The target is a fimbrial protein from Enterobacterales: MSCTINAGSTIEVELGNIVTSQFVSQGEPPTNYTLKDVDITYHCDDPAAANAGKIKFSLTADQGVAAGSNNLIAKMLDRDDIGVRMFDQNNNDIVLDGSLDLPITLDSQGNGKISMTAAPVSTTSSRPQPGKFEGNVTVKMELR

The starting minibinder is: MLTKEIEYKGFILWIRRDGAFIRSKKTGKRVYIPLPFELSDKEIENFDKKEEALDKLIKIYEEVENQ

The two are predicted to dock like this:
């Protein structure tokens, strides 16, 4: 039994250009920011085994989580003033230290989807510095 | 954190202490709109009765998504 995430492809999410004055509160999305969709699709050969709880997915921020963020803010490469938060369909925070098991559903064909959104956030009490930022979040699959 | 989910005029709003997430049921797009003040728990729970405020939030949403 096996599962494939995004048909083996990496998801690239463009967060857009944000004016630094839109960052008004530490840890919150920018003012009037349109959250960006992050959809994880997956296919499993044996949907009965996956539905029996033998497969679990979780998210891990590759650069770690920001200190004091309750593991909710992914750190970016070579920056300490901006991070990324992710949210589920009900705008609940998604924990990014690998400890949250993502809910899995599969149709009769073995296909499923996890729908999330993402937004950049300031990780300090100051506006982030201008410039590009990027980071990585890994989807981890565990067989049980 | 306390969140009040409100369905209003084709939108779903999640009202929190410091701001709101708003989703159009037509397009599925979500926008975050901070509030200029913090809401009490009572104000959050009763926010569905504040039609003038809900209309203002939807107007901001539409301005953001129609730009």
């Amino acid at each position: 039994m096996s599962c494939t995430i995004n048909a083996g492809s990496t998801i690239e999410v463009e967060l857009g250009n944000i004016v630094t004055s839109q960052f008004v509160s530490q840890g919150e999305p920018p003012t009037n920011y349109t959250l960006k969709d992050v959809d994880i699709t997956y296919h499993c050969d044996d949907p009965a085994a996956a539905n029996a709880g033998k497969i679990k997915f979780s998210l891990t921020a590759d650069q770690g989580v920001a200190a004091g963020s309750n593991n909710l803010i992914a750190k970016m490469l070579d920056r300490d003033d901006i991070g990324v938060r992710m949210f589920d369909q009900n705008n609940n925070d998604i924990v990014l230290d690998g400890s949250l098991d993502l809910p899995i559903t599969l149709d009769s064909q073995g296909n499923g989807k996890i729908s999330m959104t993402a937004a950049p956030v300031s990780t300090t009490s100051s506006r982030p510095q201008p410039g590009k930022f990027e980071g990585n979040v890994t989807v981890k699959m565990e067989l049980r | 954190m306390l969140t009040k989910e409100i369905e209003y005029k084709g939108f779903i709003l999640w009202i929190r202490r410091d701001g709101a997430f708003i989703r159009s049921k037509k397009t599925g797009k979500r926008v975050y709109i901070p509030l200029p003040f913090e809401l009490s728990d009572k104000e959050i729970e009763n926010f569905d009765k504040k039609e003038e405020a809900l209309d203002k939030l939807i107007k901001i949403y539409e301005e953001v998504e129609n730009q």

Every structure and every effect on binding described here comes from computation, not experiment.

The first design is R30Y+V64A. Arg30, on binder strand 4, pairs backbones with target Leu35, rests against Leu35 and Gln89, and hydrogen-bonds to Asp88, Gln89 and Asn91. Val64, on binder helix 2, touches target Asn32. Predicted binding after these substitutions is weaker. The binder cannot be placed reliably, and neither change can be blamed alone.

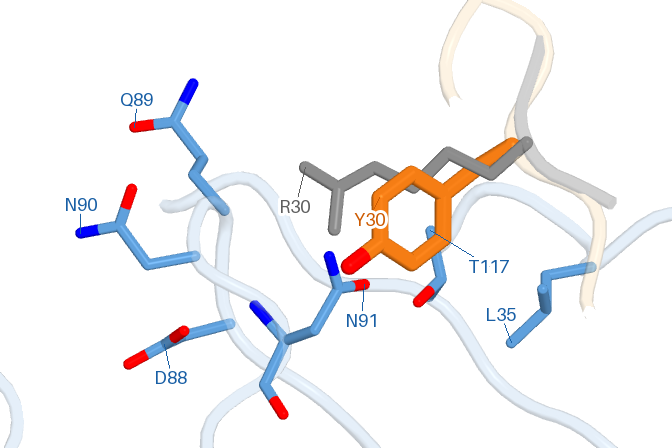
R30Y is overlaid on the earlier pose near target Leu35 and Gln89, with the old side chain gray, the new one orange and target residues blue. Only one of the repeated predictions is pictured each time, with dashes for its possible hydrogen bonds; the discussion ignores those that don't recur across predictions.

R30T alone shortens the arginine that reaches the target loop around Gln89. Its effect on the target interface is a large predicted improvement, making it the baseline. Thr30 keeps the pairing and packing with target Leu35 but releases the loop. Binder Arg23 now bonds to the backbone of target Gln89, binder Lys29 forms a salt bridge with target Asp37, and binder Glu65 settles against target Thr34. A short, β-branched residue probably steadies the paired strand while leaving its neighbours room.

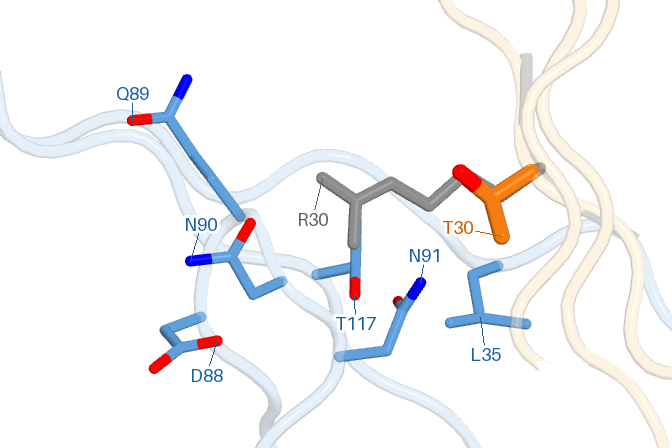
R30T is shown beside target Leu35, Gln89 and Asn91.

Y32D replaces a strand 4 tyrosine that lies against target Glu28 and Pro29, hydrogen-bonds to Glu28, and pairs backbones with Asn32 and Tyr33. Relative to the baseline, predicted binding deteriorates sharply. No dependable pose emerges, plausibly because aspartate removes the ring and brings negative charge toward target Glu28.

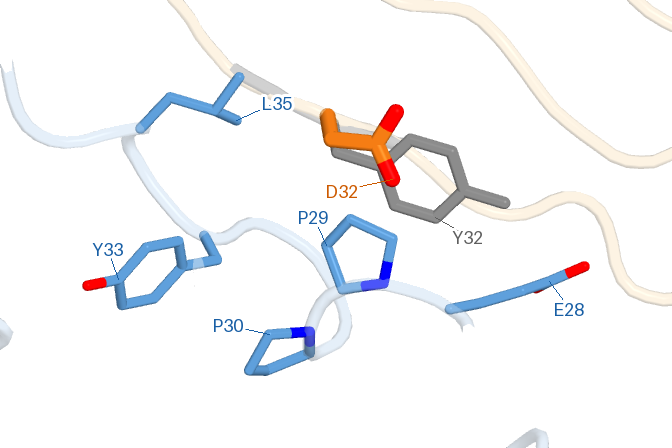
Y32D is overlaid on the earlier pose near target Glu28, Pro29 and Tyr33.

R16K+T30R+L35Y+E65I restores arginine opposite target Leu35. Binder Arg16 bonds to the backbone of target Asn91 near Arg85, binder Glu65 bonds to target Thr34, and the binder's own Leu35 has no lasting contact. Under these substitutions, the interface is expected to become much weaker. The pose is uncertain, and losing Thr30 is a likely but unisolated cause.

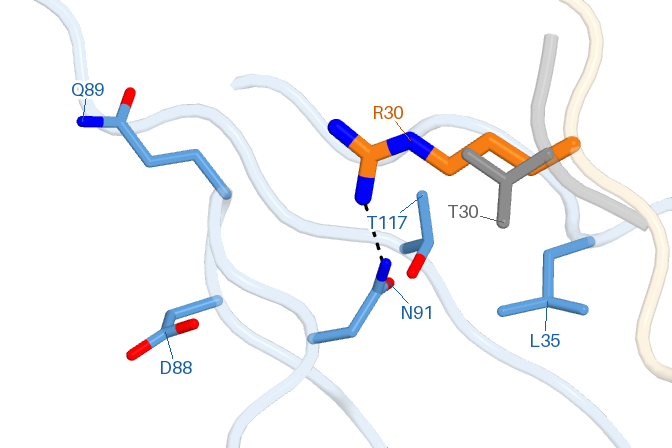
T30R is shown with target Leu35, Asp88 and Asn91.

V64F enlarges the helix residue touching target Asn32. Checked in silico, it looks like a major downgrade. The binder finds no clear placement, which suggests that an aromatic ring is too bulky here.

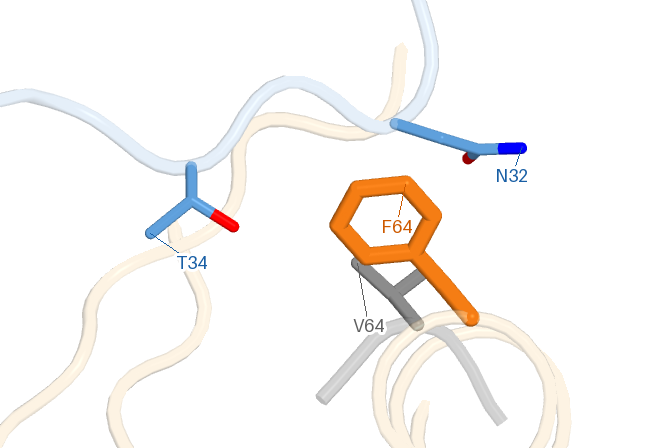
V64F is shown with target Asn32 and Thr34.

R16Q+F21V+R23Q+E65Q shrinks Phe21 on strand 3, which nestles against target Leu35, Phe87 and Asn91. The glutamines replace binder residues bonded to target Asn91, Gln89 and Thr34, respectively. The model says this greatly weakens the interface, and it offers no trustworthy pose. Valine probably covers the hydrophobic patch poorly, though the lost arginines may also matter.

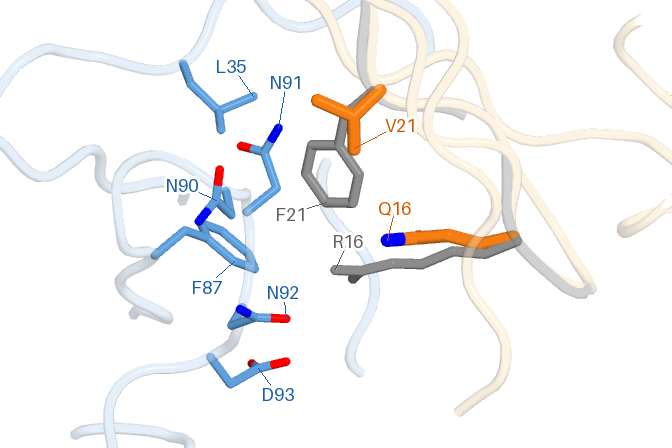
F21V and R16Q are overlaid on the earlier pose near target Leu35, Phe87 and Asn91.

M1E+D18R changes binder Met1, which has no stable contact, and Asp18, a loop residue close to the similarly charged target Glu28. Predicted binding after the pair is stronger, and both join the baseline. Arg18 hydrogen-bonds to target Ser25, while binder Glu65 loses its packing against target Thr34. Relief of repulsion at position 18 is a plausible reason, though the new Glu1 itself sits near target Glu28.

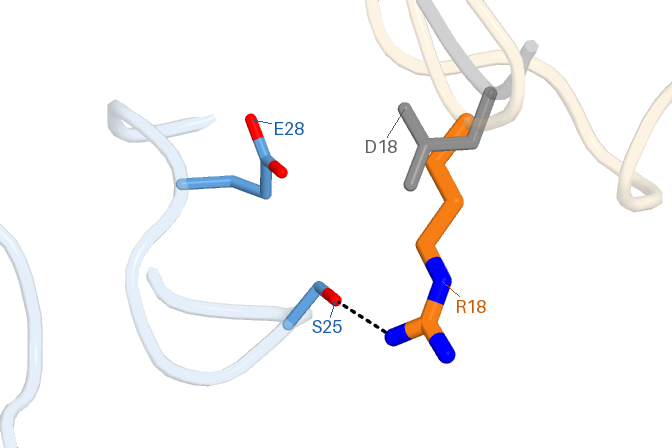
D18R is shown with target Ser25 and Glu28.

K29W+I60P removes the strand 4 lysine bridging to target Asp37 and a helix 2 isoleucine that grazes target Asn32. On this target, the prediction is a severe impairment. The pose is unresolved, and either the missing salt bridge or a proline-distorted helix could be responsible.

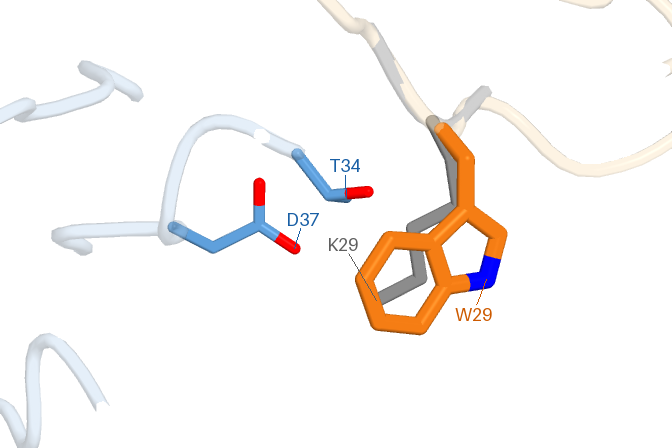
K29W is overlaid on the earlier pose near target Thr34 and Asp37.

V64P puts proline where helix 2 meets target Asn32. Against the baseline, computed binding deteriorates badly. Pro64 makes no persistent contact, binder Glu65 loses its bond to target Thr34, and binder Glu1 leaves target Glu28. Proline probably disturbs the helix end that presents positions 64 and 65.

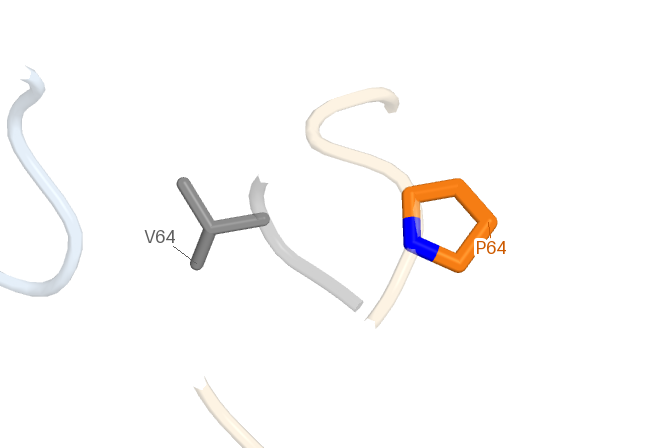
V64P is shown with the old binder overlaid on the new pose and no target residue close enough to draw.

E7N neutralizes a strand 1 residue with no regular target contact. Under it, the interface is expected to become neither stronger nor weaker, so the baseline keeps Glu7. Asn7 also stays clear of the target, which likely explains the indifference.

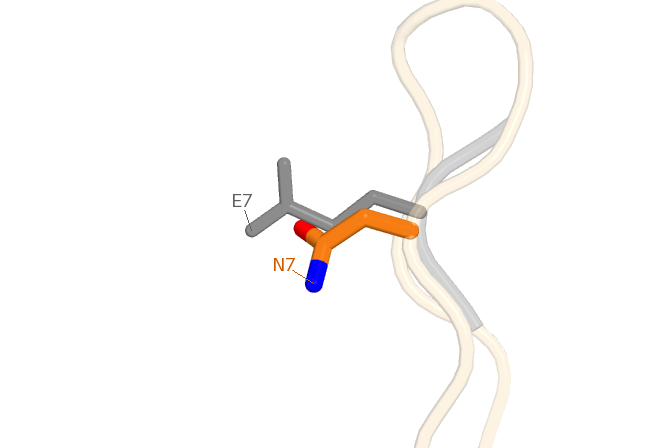
E7N is shown with no target residue in drawing range.

R16K+R18L+E65Q+N66A alters binder residues bonded to target Asn91, Ser25 and Thr34, respectively, plus the unengaged Asn66. An in silico check points to an upgrade, and all four enter the baseline. Lys16 keeps the bond to target Asn91 without crowding the positive Arg85, Leu18 leans on target Glu28, and Gln65 still bonds to target Thr34. Binder Glu1 now lies near target Asp93 instead of Glu28. Less repulsion and added packing may both help, but no substitution is isolated.

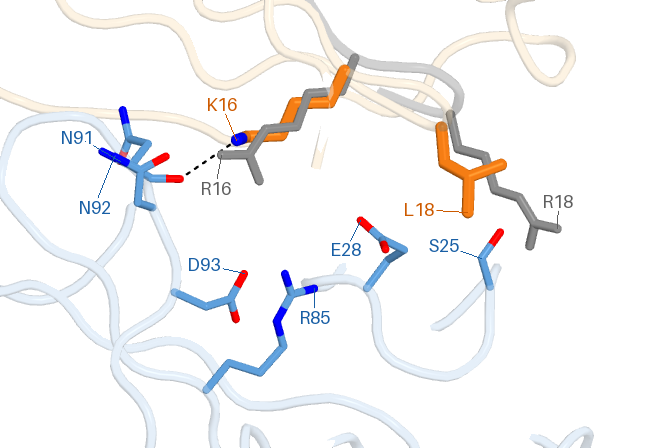
R16K and R18L are shown with target Ser25, Glu28, Arg85 and Asn91.

Y32F+I60F removes the hydroxyl from the tyrosine bonded to target Glu28 and enlarges the helix residue brushing target Asn32. The model says the interface weakens greatly. Phe32 still covers target Glu28 and Pro29 but loses the hydrogen bond and backbone pairing, while Phe60 only skims target Thr31 and Asn32. Binder Val31 and Pro34 lose their packing, although Lys29 gains contacts with target Thr34 and Asp37. Strand 4 appears to shift, and either substitution could cause that.

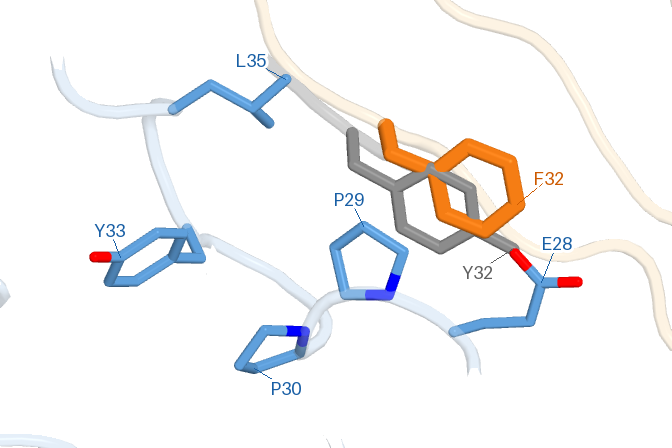
Y32F is shown with target Glu28, Pro29 and Tyr33.

L18K+F21Q+T30F+Q65N changes the binder's contacts with target Glu28, the Phe87 patch, Leu35 and Thr34, respectively. Predicted binding afterward is far weaker. Without a credible pose, contacts cannot explain this, but a polar residue on the hydrophobic patch and bulk at position 30 are reasonable suspects.

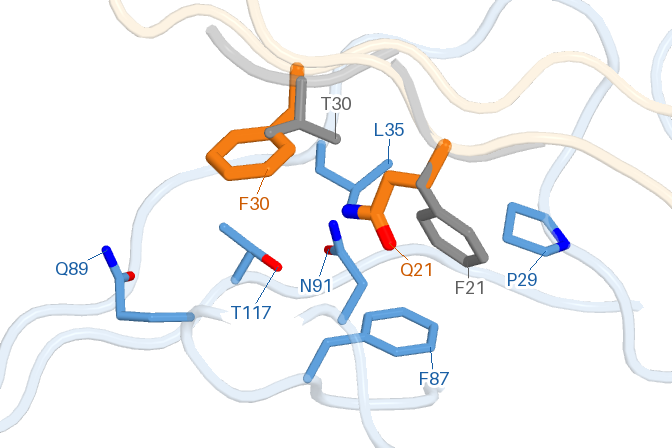
T30F and F21Q are overlaid on the earlier pose near target Pro29, Leu35 and Phe87.

R23F+T30L+P34L+V64K replaces binder Pro34, which sits against target Val24 and Thr31, along with the residues meeting target Gln89, Leu35 and Asn32. The computed verdict on the target interface is a large impairment. The placement is unreliable, and with so many contacts changed together the cause stays open.

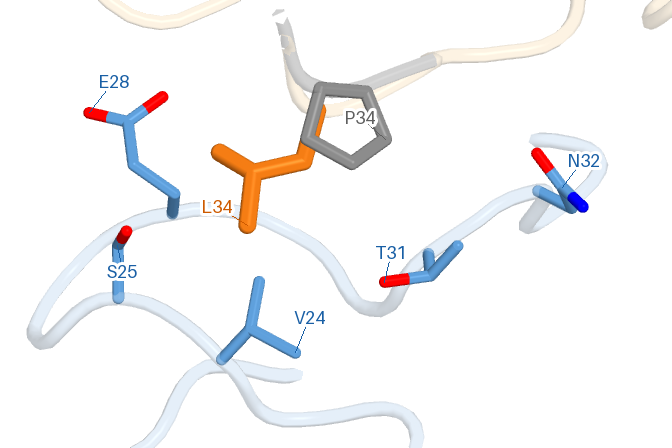
P34L is overlaid on the earlier pose near target Val24 and Thr31.

Y32A strips away the ring lying over target Glu28 and Pro29. Relative to the baseline, modelled binding deteriorates steeply. Ala32 retains the backbone pairing and touches target Pro29, but neither bonds to nor covers Glu28. Pairing alone therefore seems insufficient without the tyrosine side chain.

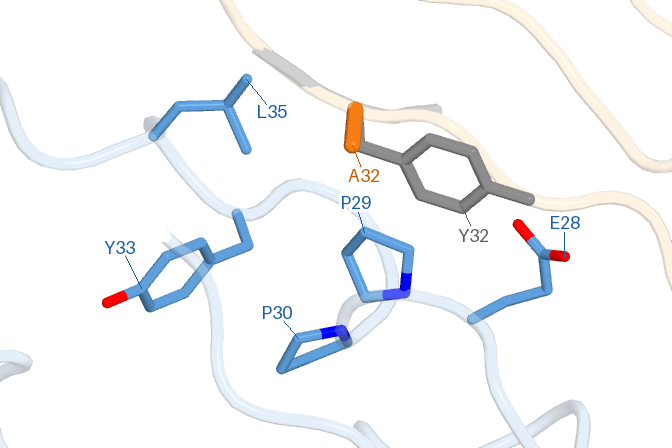
Y32A is shown with target Glu28, Pro29 and Tyr33.

L18D+T30R+F37Y+Q65I changes the residues touching target Glu28, Leu35 and Thr34, plus binder Phe37, a loop residue with no consistent contact. Under this set, the interface is expected to become weaker. Asp18 again faces the negative target Glu28, Arg30 regains bonds to target Asp88 and Asn91, and Ile65 scarcely reaches target Thr34. Binder Lys16 and Tyr32 lose their bonds to target Asn91 and Glu28, while binder Glu1 and Lys16 approach like charges on target Glu28 and Arg85. Repulsion and lost bonds probably outweigh what arginine recovers.

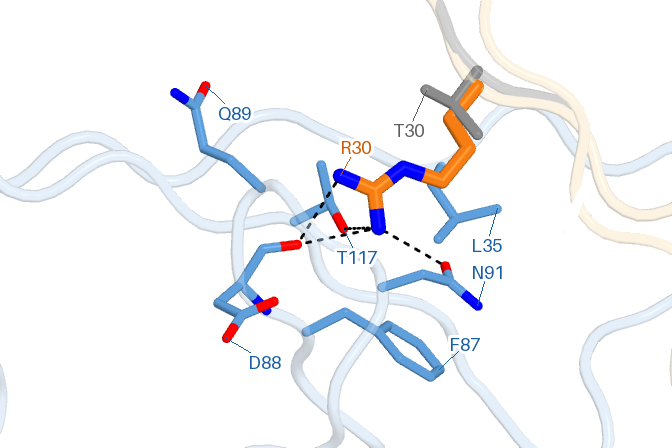
T30R is shown with target Leu35, Asp88 and Asn91.

The best design overall is M1E+R16K+D18L+R30T+E65Q+N66A, predicted to bind far better than the start through a confidently modelled interface: ELTKEIEYKGFILWIKRLGAFIRSKKTGKTVYIPLPFELSDKEIENFDKKEEALDKLIKIYEEVQAQ

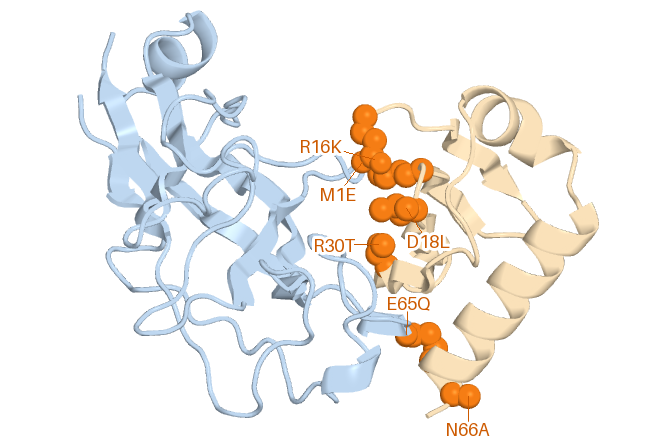
The final complex shows the target in pale blue, the binder in pale orange, and side chains that differ from the start as orange spheres.

The predictions favor a binder whose strand 4 pairs with target Asn32, Tyr33 and Leu35. Binder positions 30 and 32 have the clearest support from single substitutions: compact threonine at 30, and tyrosine at 32 to cover target Glu28 and Pro29 while bonding to Glu28. Valine at binder position 64 also fares much better than phenylalanine or proline beside target Asn32.

The remaining preferences rest on grouped substitutions or modelled contacts alone. They point to aromatic Phe21 against target Leu35 and Phe87, Trp14 against target Asn90 and Asn91, and nonpolar Leu18 beside target Glu28, with binder Val31 and Pro34 packing along the paired strand. Around these, binder Lys16, Arg23 and Gln65 supply hydrogen bonds to target Asn91, Gln89 and Thr34. The predictions disfavor aspartate near target Glu28, long or bulky side chains at binder position 30, and proline in helix 2.